# Editing a minibinder against a Burkholderiaceae universal stress protein

The target is a universal stress protein from Burkholderiaceae, or possibly one domain of it.

Target sequence: MYRKILVALDGSRLSLRAMDEAIQIAKLTHAHVHGVYVLDRAPAFPYTCHYDMAQLEAAFSHLGHASLDEATRALAVAGVDADTELIETKSMTEDIAACLQRCVKRYKPDLVVMGTHGRRGMRRSVFGSVAEQFVRGSTCPVLLVRAKRGKS

Starting minibinder: SNRIDIELAGDPVIIIPAHEHPGIPPDMPPDVVAIDTLRRIMVVKARDLDEALELLRRLIELQ

Predicted complex (target, then binder):
């Protein structure tokens, strides 16, 4: 019986569907749900090193907090035992999957729920790069929610 | 081939080693099993397909 469910969030429709799946499971198992948004601090172009990195990071942080606020409201409406967290990559070279694994080591979920693809998913494979990297390092079950054909 | 085919609520479910799944990279470790449904793929570490099936049952077939 699953009692601690981690949900990876990135503001995409697919991650919101992943949260809905986690909510349904948590209602049946009386599980705690931990929603995690990873702020990826890596993306900057070398030519645009004069680009305002602080403003870019603030925009990413604002988007992350807006997504978490939406998720927090949905979790409260659903009446599940839950909390949310914004976590950040530690360096320009840490990928999102590694950041999620750090959260997994701390929270120790018995189920992880995520979308197969994030905001920049490639349709070449069943898994996007984050899901693939995360699954390779995971020791607990991972439920991947995927898009239907013809409906994003 | 090494797989289990079942139905849950009228929908096909395929349990197959991840490296044998046609949509998953073939270099996945041999102890990774995919449980493929129409809208979800559950990935678990399991010694064999029967263990993966048991993990699916724990997840509650309502998913």
């Amino acid at each position: 019986m699953y009692r601690k469910i981690l949900v990876a969030l990135d503001g995409s429709r697919l991650s919101l569907r992943a949260m809905d799946e986690a909510i349904q499971i948590a209602k049946l198992t009386h599980a705690h749900v931990h929603g995690v948004y990873v702020l990826d601090r890596a993306p900057a172009f070398p030519y645009t090193c004069h680009y305002d990195m602080a403003q870019l990071e603030a925009a990413f942080s604002h988007l992350g907090h807006a997504s978490l606020d939406e998720a927090t409201r949905a979790l409260a409406v659903a009446g599940v035992d839950a909390d949310t967290e914004l976590i950040e990559t530690k360096s320009m070279t840490e990928d999102i999957a590694a950041c999620l694994q750090r959260c997994v080591k701390r929270y120790k979920p018995d189920l992880v729920v995520m979308g197969t693809h994030g905001r920049r998913g490639m349709r070449r494979s069943v898994f996007g790069s984050v899901a693939e990297q995360f699954v390779r390092g995971s020791t607990c079950p991972v439920l991947l929610v995927r898009a239907k054909r013809g409906k994003s | 081939s090494n797989r289990i085919d079942i139905e849950l609520a009228g929908d096909p479910v395929i349990i197959i080693p991840a490296h044998e799944h046609p949509g998953i990279p073939p270099d996945m470790p041999p102890d990774v099993v995919a449980i493929d449904t129409l809208r979800r793929i559950m990935v678990v570490k399991a010694r064999d397909l029967d263990e993966a099936l048991e993990l699916l049952r724990r997840l509650i077939e309502l998913q």

All structures and binding effects here are model predictions, and experiments might show otherwise.

## 1. Val44Ala

Val44Ala is predicted to weaken binding. Val44, in the binder's fourth strand, rests against target Pro141, and with alanine the model cannot place the binder reliably. A lone methyl group probably covers too little of the proline ring. The starting design remains the current lead.

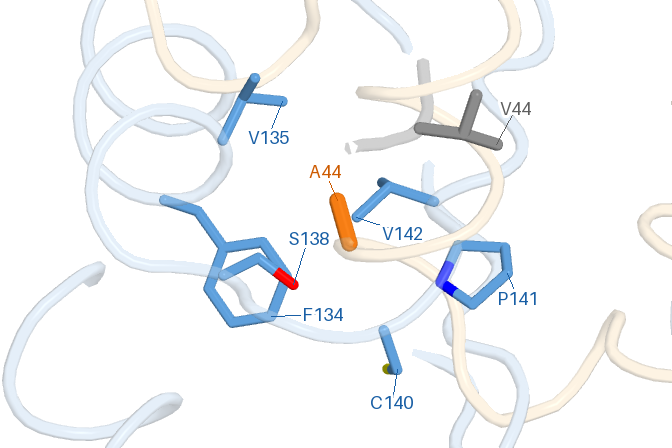
Val44Ala laid onto the earlier pose near target Val135, Pro141 and Val142, with the old side chain gray, the new one orange and target residues blue. In every panel, a dashed line is a polar contact in that particular model; the discussion ignores those that don't recur across predictions.

## 2. Arg39Tyr

With Arg39Tyr, computed binding goes up. This binder loop residue keeps its backbone hydrogen bond with target Arg146, but a neutral ring now lies against Ala147 and Lys148, plausibly relieving repulsion between the old arginine and that lysine. Binder Pro12 and Asp36 also engage target Arg149, while Leu59 leaves target Ile25. The edit is kept.

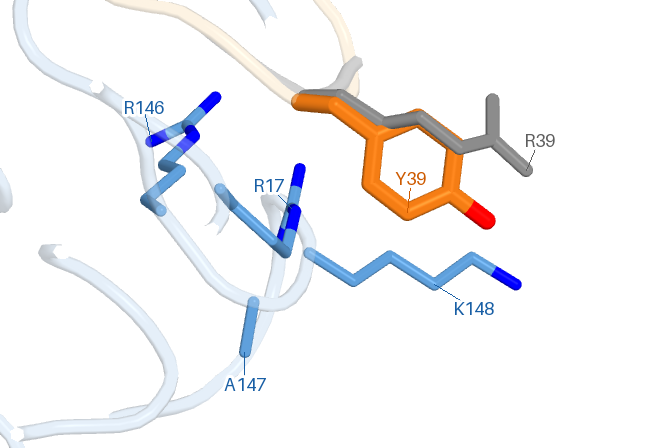
Arg39Tyr with target Arg17, Arg146, Ala147 and Lys148.

## 3. Pro12Tyr and Val44Lys

Pro12Tyr with Val44Lys gives a far poorer predicted binder and is dropped. In the current lead, Pro12 in the second strand makes a backbone hydrogen bond to target Arg149, and Val44 covers target Pro141. The variant has no dependable placement. Lysine may suit that nonpolar contact badly, but this round cannot separate the edits.

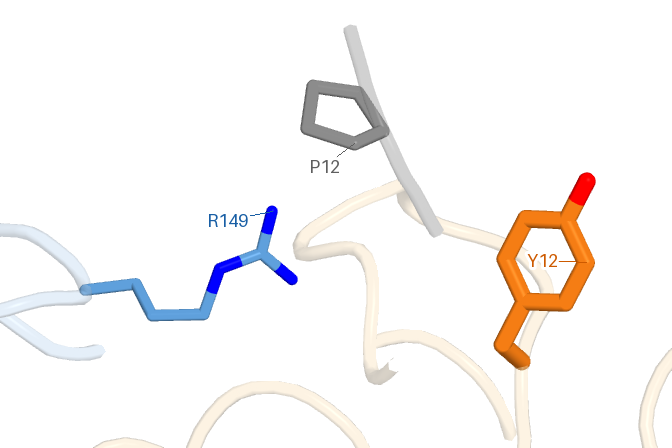
Pro12Tyr laid onto the earlier pose beside target Arg149.

## 4. Pro12Ser and Leu38Glu

Together, Pro12Ser and Leu38Glu are predicted to strengthen binding, and both carry forward. Ser12 preserves the backbone bond to target Arg149. In the binder's loop, Glu38 retains leucine's contacts with target Lys148 and Arg149, loses a hydrogen bond to Arg146 and adds a salt bridge with Lys148. That charge pairing is a plausible explanation, though neither edit is tested alone.

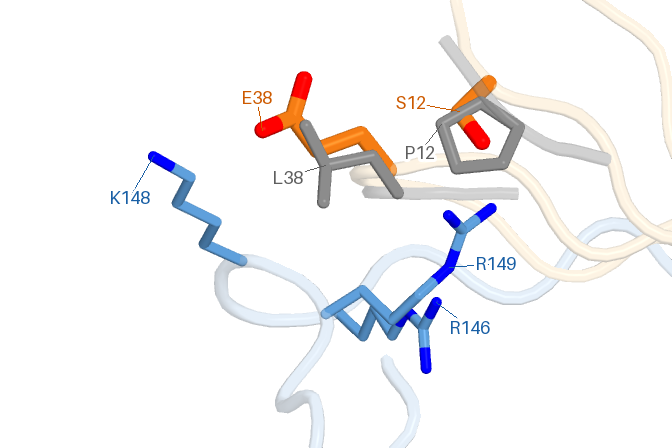
Leu38Glu and Pro12Ser with target Arg146, Lys148 and Arg149.

## 5. Ile14Thr and Tyr39Gly

Computed binding drops sharply with Ile14Thr and Tyr39Gly, so neither is kept. Binder Ile14, in the second strand, only grazes target Arg149, whereas Tyr39 bonds to Arg146 and leans on Lys148. The variant's position is uncertain. Glycine removes the ring and may loosen the loop, but threonine could also disturb the binder's sheet.

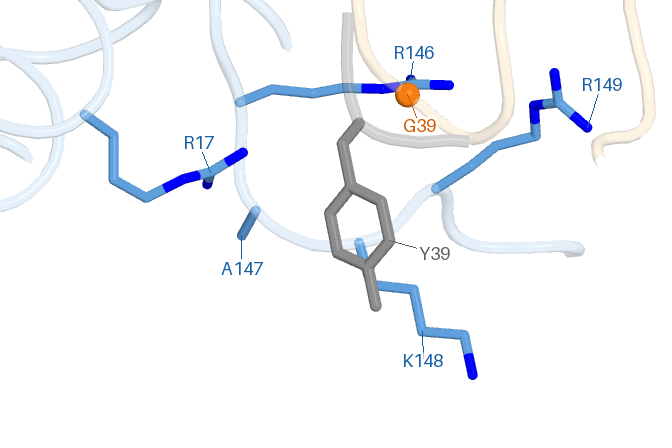
Tyr39Gly laid onto the earlier pose near target Arg146, Lys148 and Arg149.

## 6. Ser12Pro and Ile24Leu

The design with Ser12Pro and Ile24Leu is expected to be a stronger binder and becomes the current lead. The restored proline makes the same backbone bond to target Arg149, and loop residue 24 still meets target Phe127. Leucine may fit that aromatic surface better, or proline may stiffen the binder; the contacts do not explain the gain.

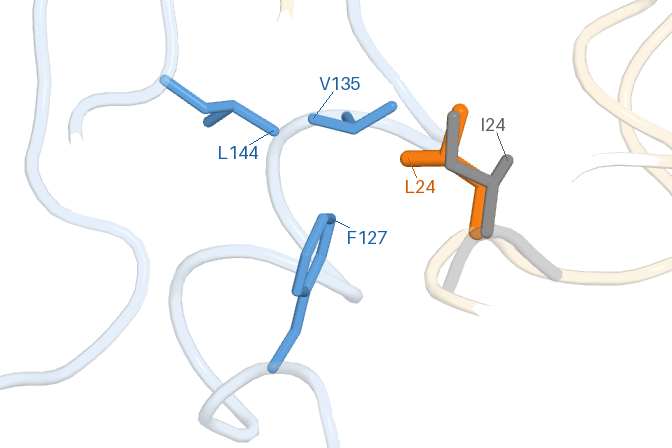
Ile24Leu with target Phe127, Val135 and Leu144.

## 7. Arg40His

Arg40His leaves predicted binding about the same and is not adopted. In the binder's fourth strand, Arg40 forms a salt bridge with target Glu21 and lies across Leu143. Histidine hydrogen-bonds to Glu21 instead, keeps Leu143 and reaches Val145. A polar partner for the glutamate therefore seems sufficient, even without a full charge.

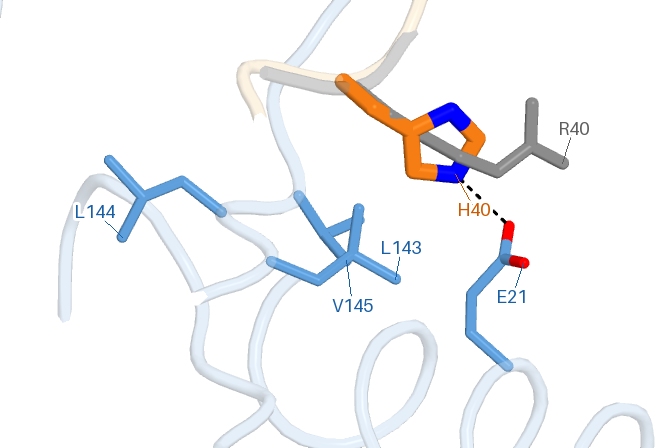
Arg40His with target Glu21, Leu143 and Val145.

## 8. Asp36Glu

Asp36Glu is predicted to weaken binding greatly and is discarded. From the binder's third strand, Asp36 forms salt bridges with target Arg146 and Arg149, plus a backbone hydrogen bond to the latter. Glutamate holds only Arg146. Since the charge is unchanged, the extra methylene probably misplaces the carboxylate for serving both arginines.

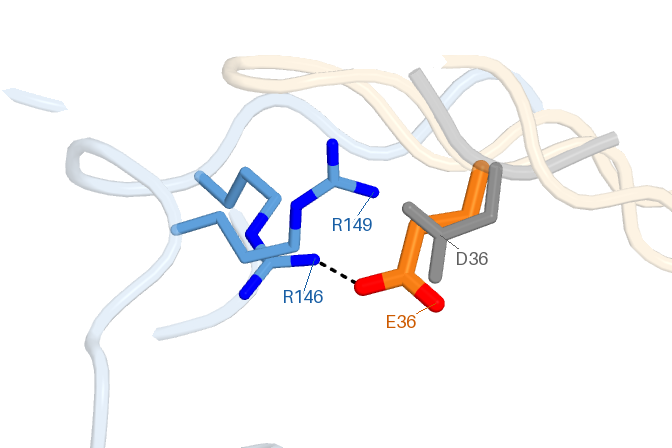
Asp36Glu with target Arg146 and Arg149.

## 9. Ile41Leu

Ile41Leu makes a much poorer predicted binder, and the current lead stands. This fourth-strand position keeps its backbone pairing with target Leu144 and its contact with Phe127, but the side chain trades Arg146 for Leu144. Binder Met42 also loses target Leu111. Isoleucine's beta-branching may better support the strand, although these modest shifts hardly account for so large a loss.

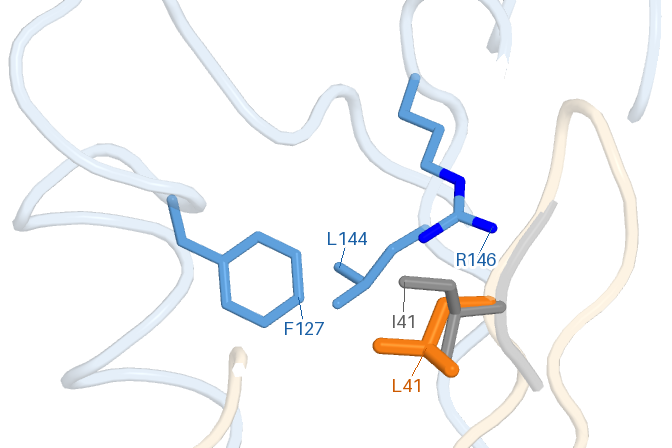
Ile41Leu with target Phe127, Leu144 and Arg146.

## 10. Asp48Gln

Asp48Gln is predicted to strengthen binding and carries forward. Asp48, in the binder's helix, has no consistent target contact, while glutamine settles against target Pro141. Further along, Ala52 gains a backbone hydrogen bond to target Tyr2, and Leu55 meets Tyr2 and Ile25, though Met42 and Leu59 lose target Leu111 and Met1 respectively. The longer, neutral side chain may help seat the helix.

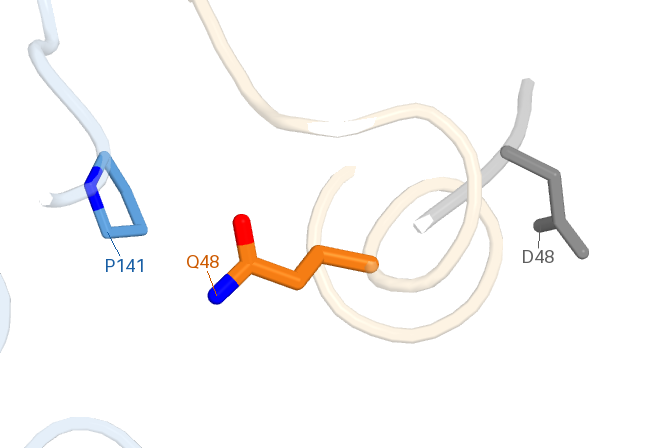
Asp48Gln beside target Pro141, with the old binder laid onto the new pose.

## 11. Arg40Ala and Ala52Leu

Computed binding goes down with Arg40Ala and Ala52Leu, and both are set aside. Ala40 still touches target Leu143 but cannot pair with Glu21. In the helix, Leu52 replaces the backbone bond to target Tyr2 with a packing contact. Binder Pro12 and Asp36 also lose their backbone bonds to target Arg149. Lost polar interactions may explain the decline, with either edit potentially responsible.

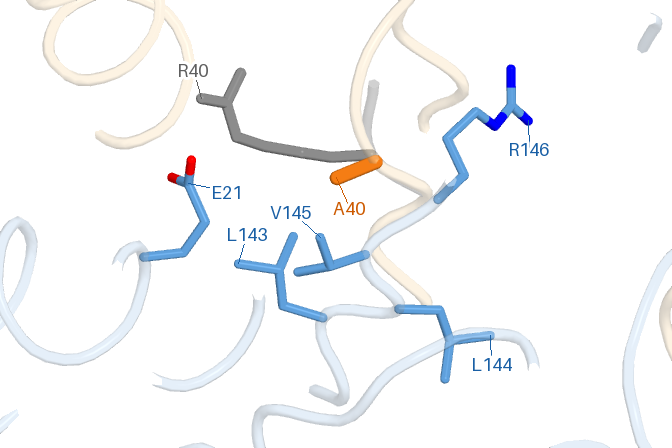
Arg40Ala with target Glu21, Leu143 and Val145.

## 12. Val43Gln and Arg58Asn

With Val43Gln and Arg58Asn, the design is expected to be a far weaker binder and is not kept. In the current lead, strand residue Val43 pairs its backbone with target Val142 and touches Val135, while helix residue Arg58 lies against target Leu28. The model finds no reliable arrangement for the variant. Both edits put amides at nonpolar contacts, so either or both could be costly.

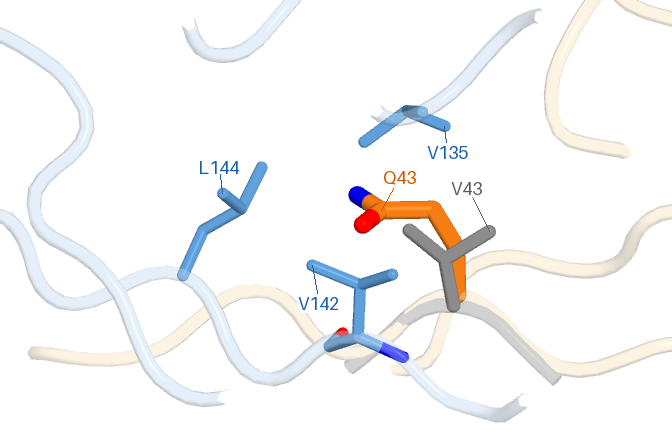
Val43Gln with target Val135, Val142 and Leu144.

## 13. Gln48Arg

Gln48Arg is predicted to weaken binding, so glutamine stays. Arginine loses target Pro141, and the helix gives up its Ala52 and Leu55 contacts with target Tyr2 and Ile25, touching Met1 instead. This largely undoes the gains of round 10. Aspartate and arginine both fare worse than glutamine, suggesting that the site prefers a neutral side chain.

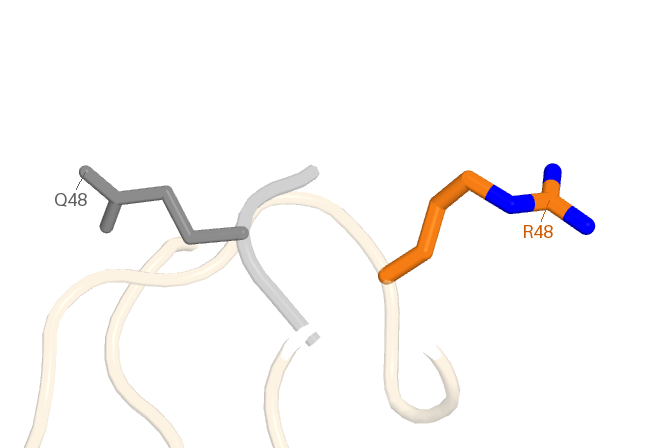
Gln48Arg with the old binder laid onto the new pose and no target residue near enough to draw.

## 14. Lys45His

Lys45His makes little difference to computed binding and is not taken up. Lys45, in the binder's fourth strand, only brushes target Thr139, and histidine has no lasting target contact. The position appears peripheral.

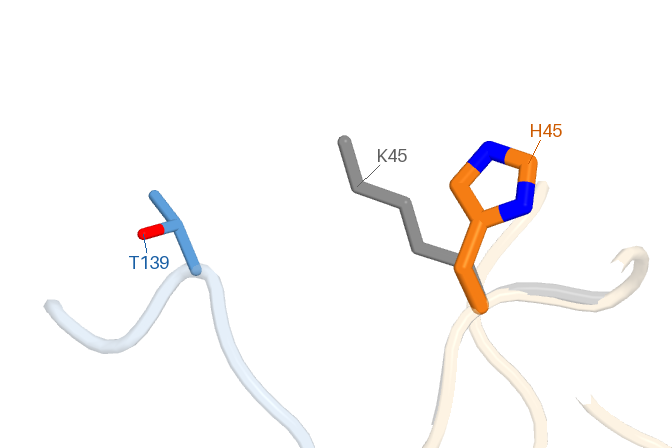
Lys45His beside target Thr139.

## 15. Pro12Tyr and Glu51Trp

Pro12Tyr with Glu51Trp is about as good a predicted binder as the current lead, which stays. Tyr12 retains the bond to target Arg149, as expected of a backbone contact. Helix residue Glu51 skims target Met1 and Tyr2, and tryptophan rests on Met1 without evident benefit. The tolerance of Tyr12 here points toward Val44Lys as the problem in round 3, although the backgrounds differ.

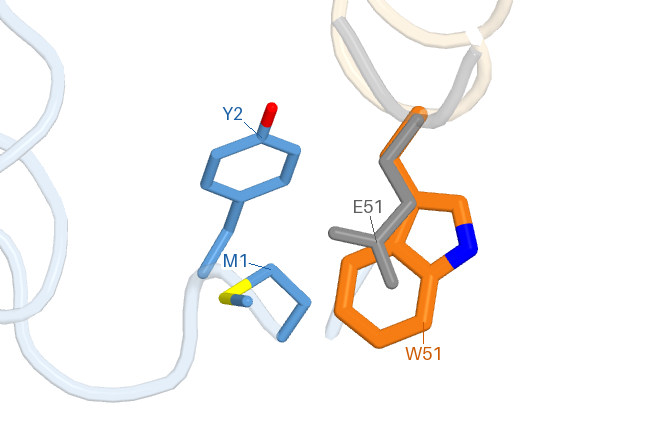
Glu51Trp with target Met1 and Tyr2.

## 16. Asp27Glu

Computed binding is essentially unchanged by Asp27Glu, and the edit is left out. Either acid forms a salt bridge with target Arg136, and binder Glu51 gains a hydrogen bond to the backbone of target Met1. Unlike position 36, this loop position pairs with just one arginine, which may explain why length matters less.

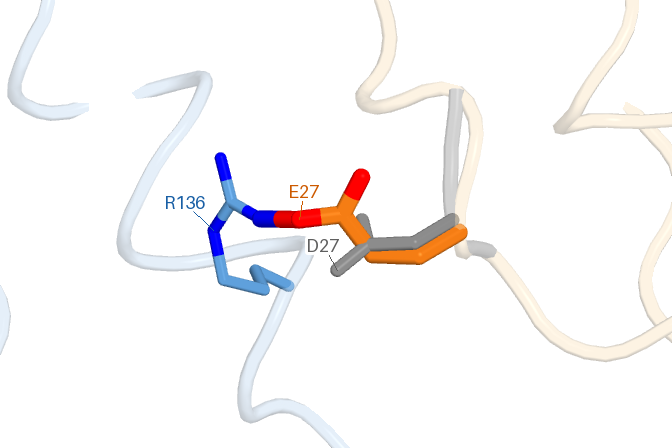
Asp27Glu with target Arg136.

## The resulting design

The best design is the one from round 10, carrying Ile24Leu, Leu38Glu, Arg39Tyr and Asp48Gln. It is a far better predicted binder than the start, and its interface is modelled with confidence.

Final sequence: SNRIDIELAGDPVIIIPAHEHPGLPPDMPPDVVAIDTEYRIMVVKARQLDEALELLRRLIELQ

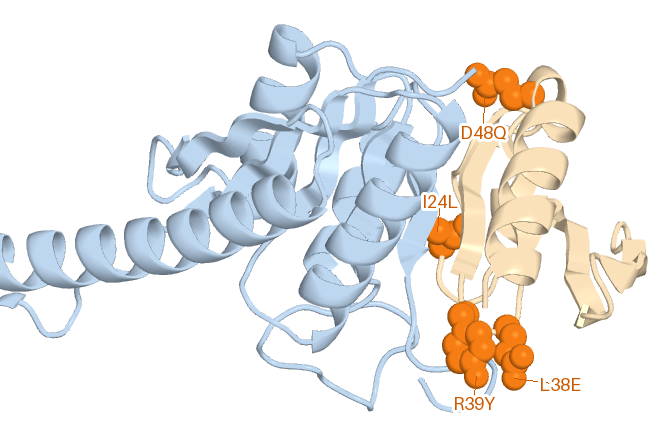
The final complex, with the target pale blue, the binder pale orange and side chains that differ from the start as orange spheres.

## What this target wants

The predictions favor a binder strand whose backbone pairs with target Val142 and Leu144, with beta-branched, nonpolar residues at binder positions 41, 43 and 44 facing target Phe127, Val135 and Pro141. Position 40 appears to suit arginine or histidine as a partner for target Glu21.

Against the target's basic stretch of Arg146, Lys148 and Arg149, they favor aspartate at binder position 36, glutamate at 38 and tyrosine at 39. On the flanks, the best design sets Leu24 against target Phe127 and an acid at 27 against Arg136. Neutral Gln48 meets target Pro141, while Ala52, Leu55, Leu59 and Leu62 extend the helix's contact across target Tyr2, Ile25 and Leu28.

The predictions argue against lengthening Asp36, swapping Ile41 for leucine, shrinking Val44, and placing arginine at 39 or a charge at 48. Evidence against glycine at 39, alanine at 40, glutamine at 43 and lysine at 44 is less direct, since each comes from a paired edit. Positions 12, 45 and 51 look comparatively tolerant.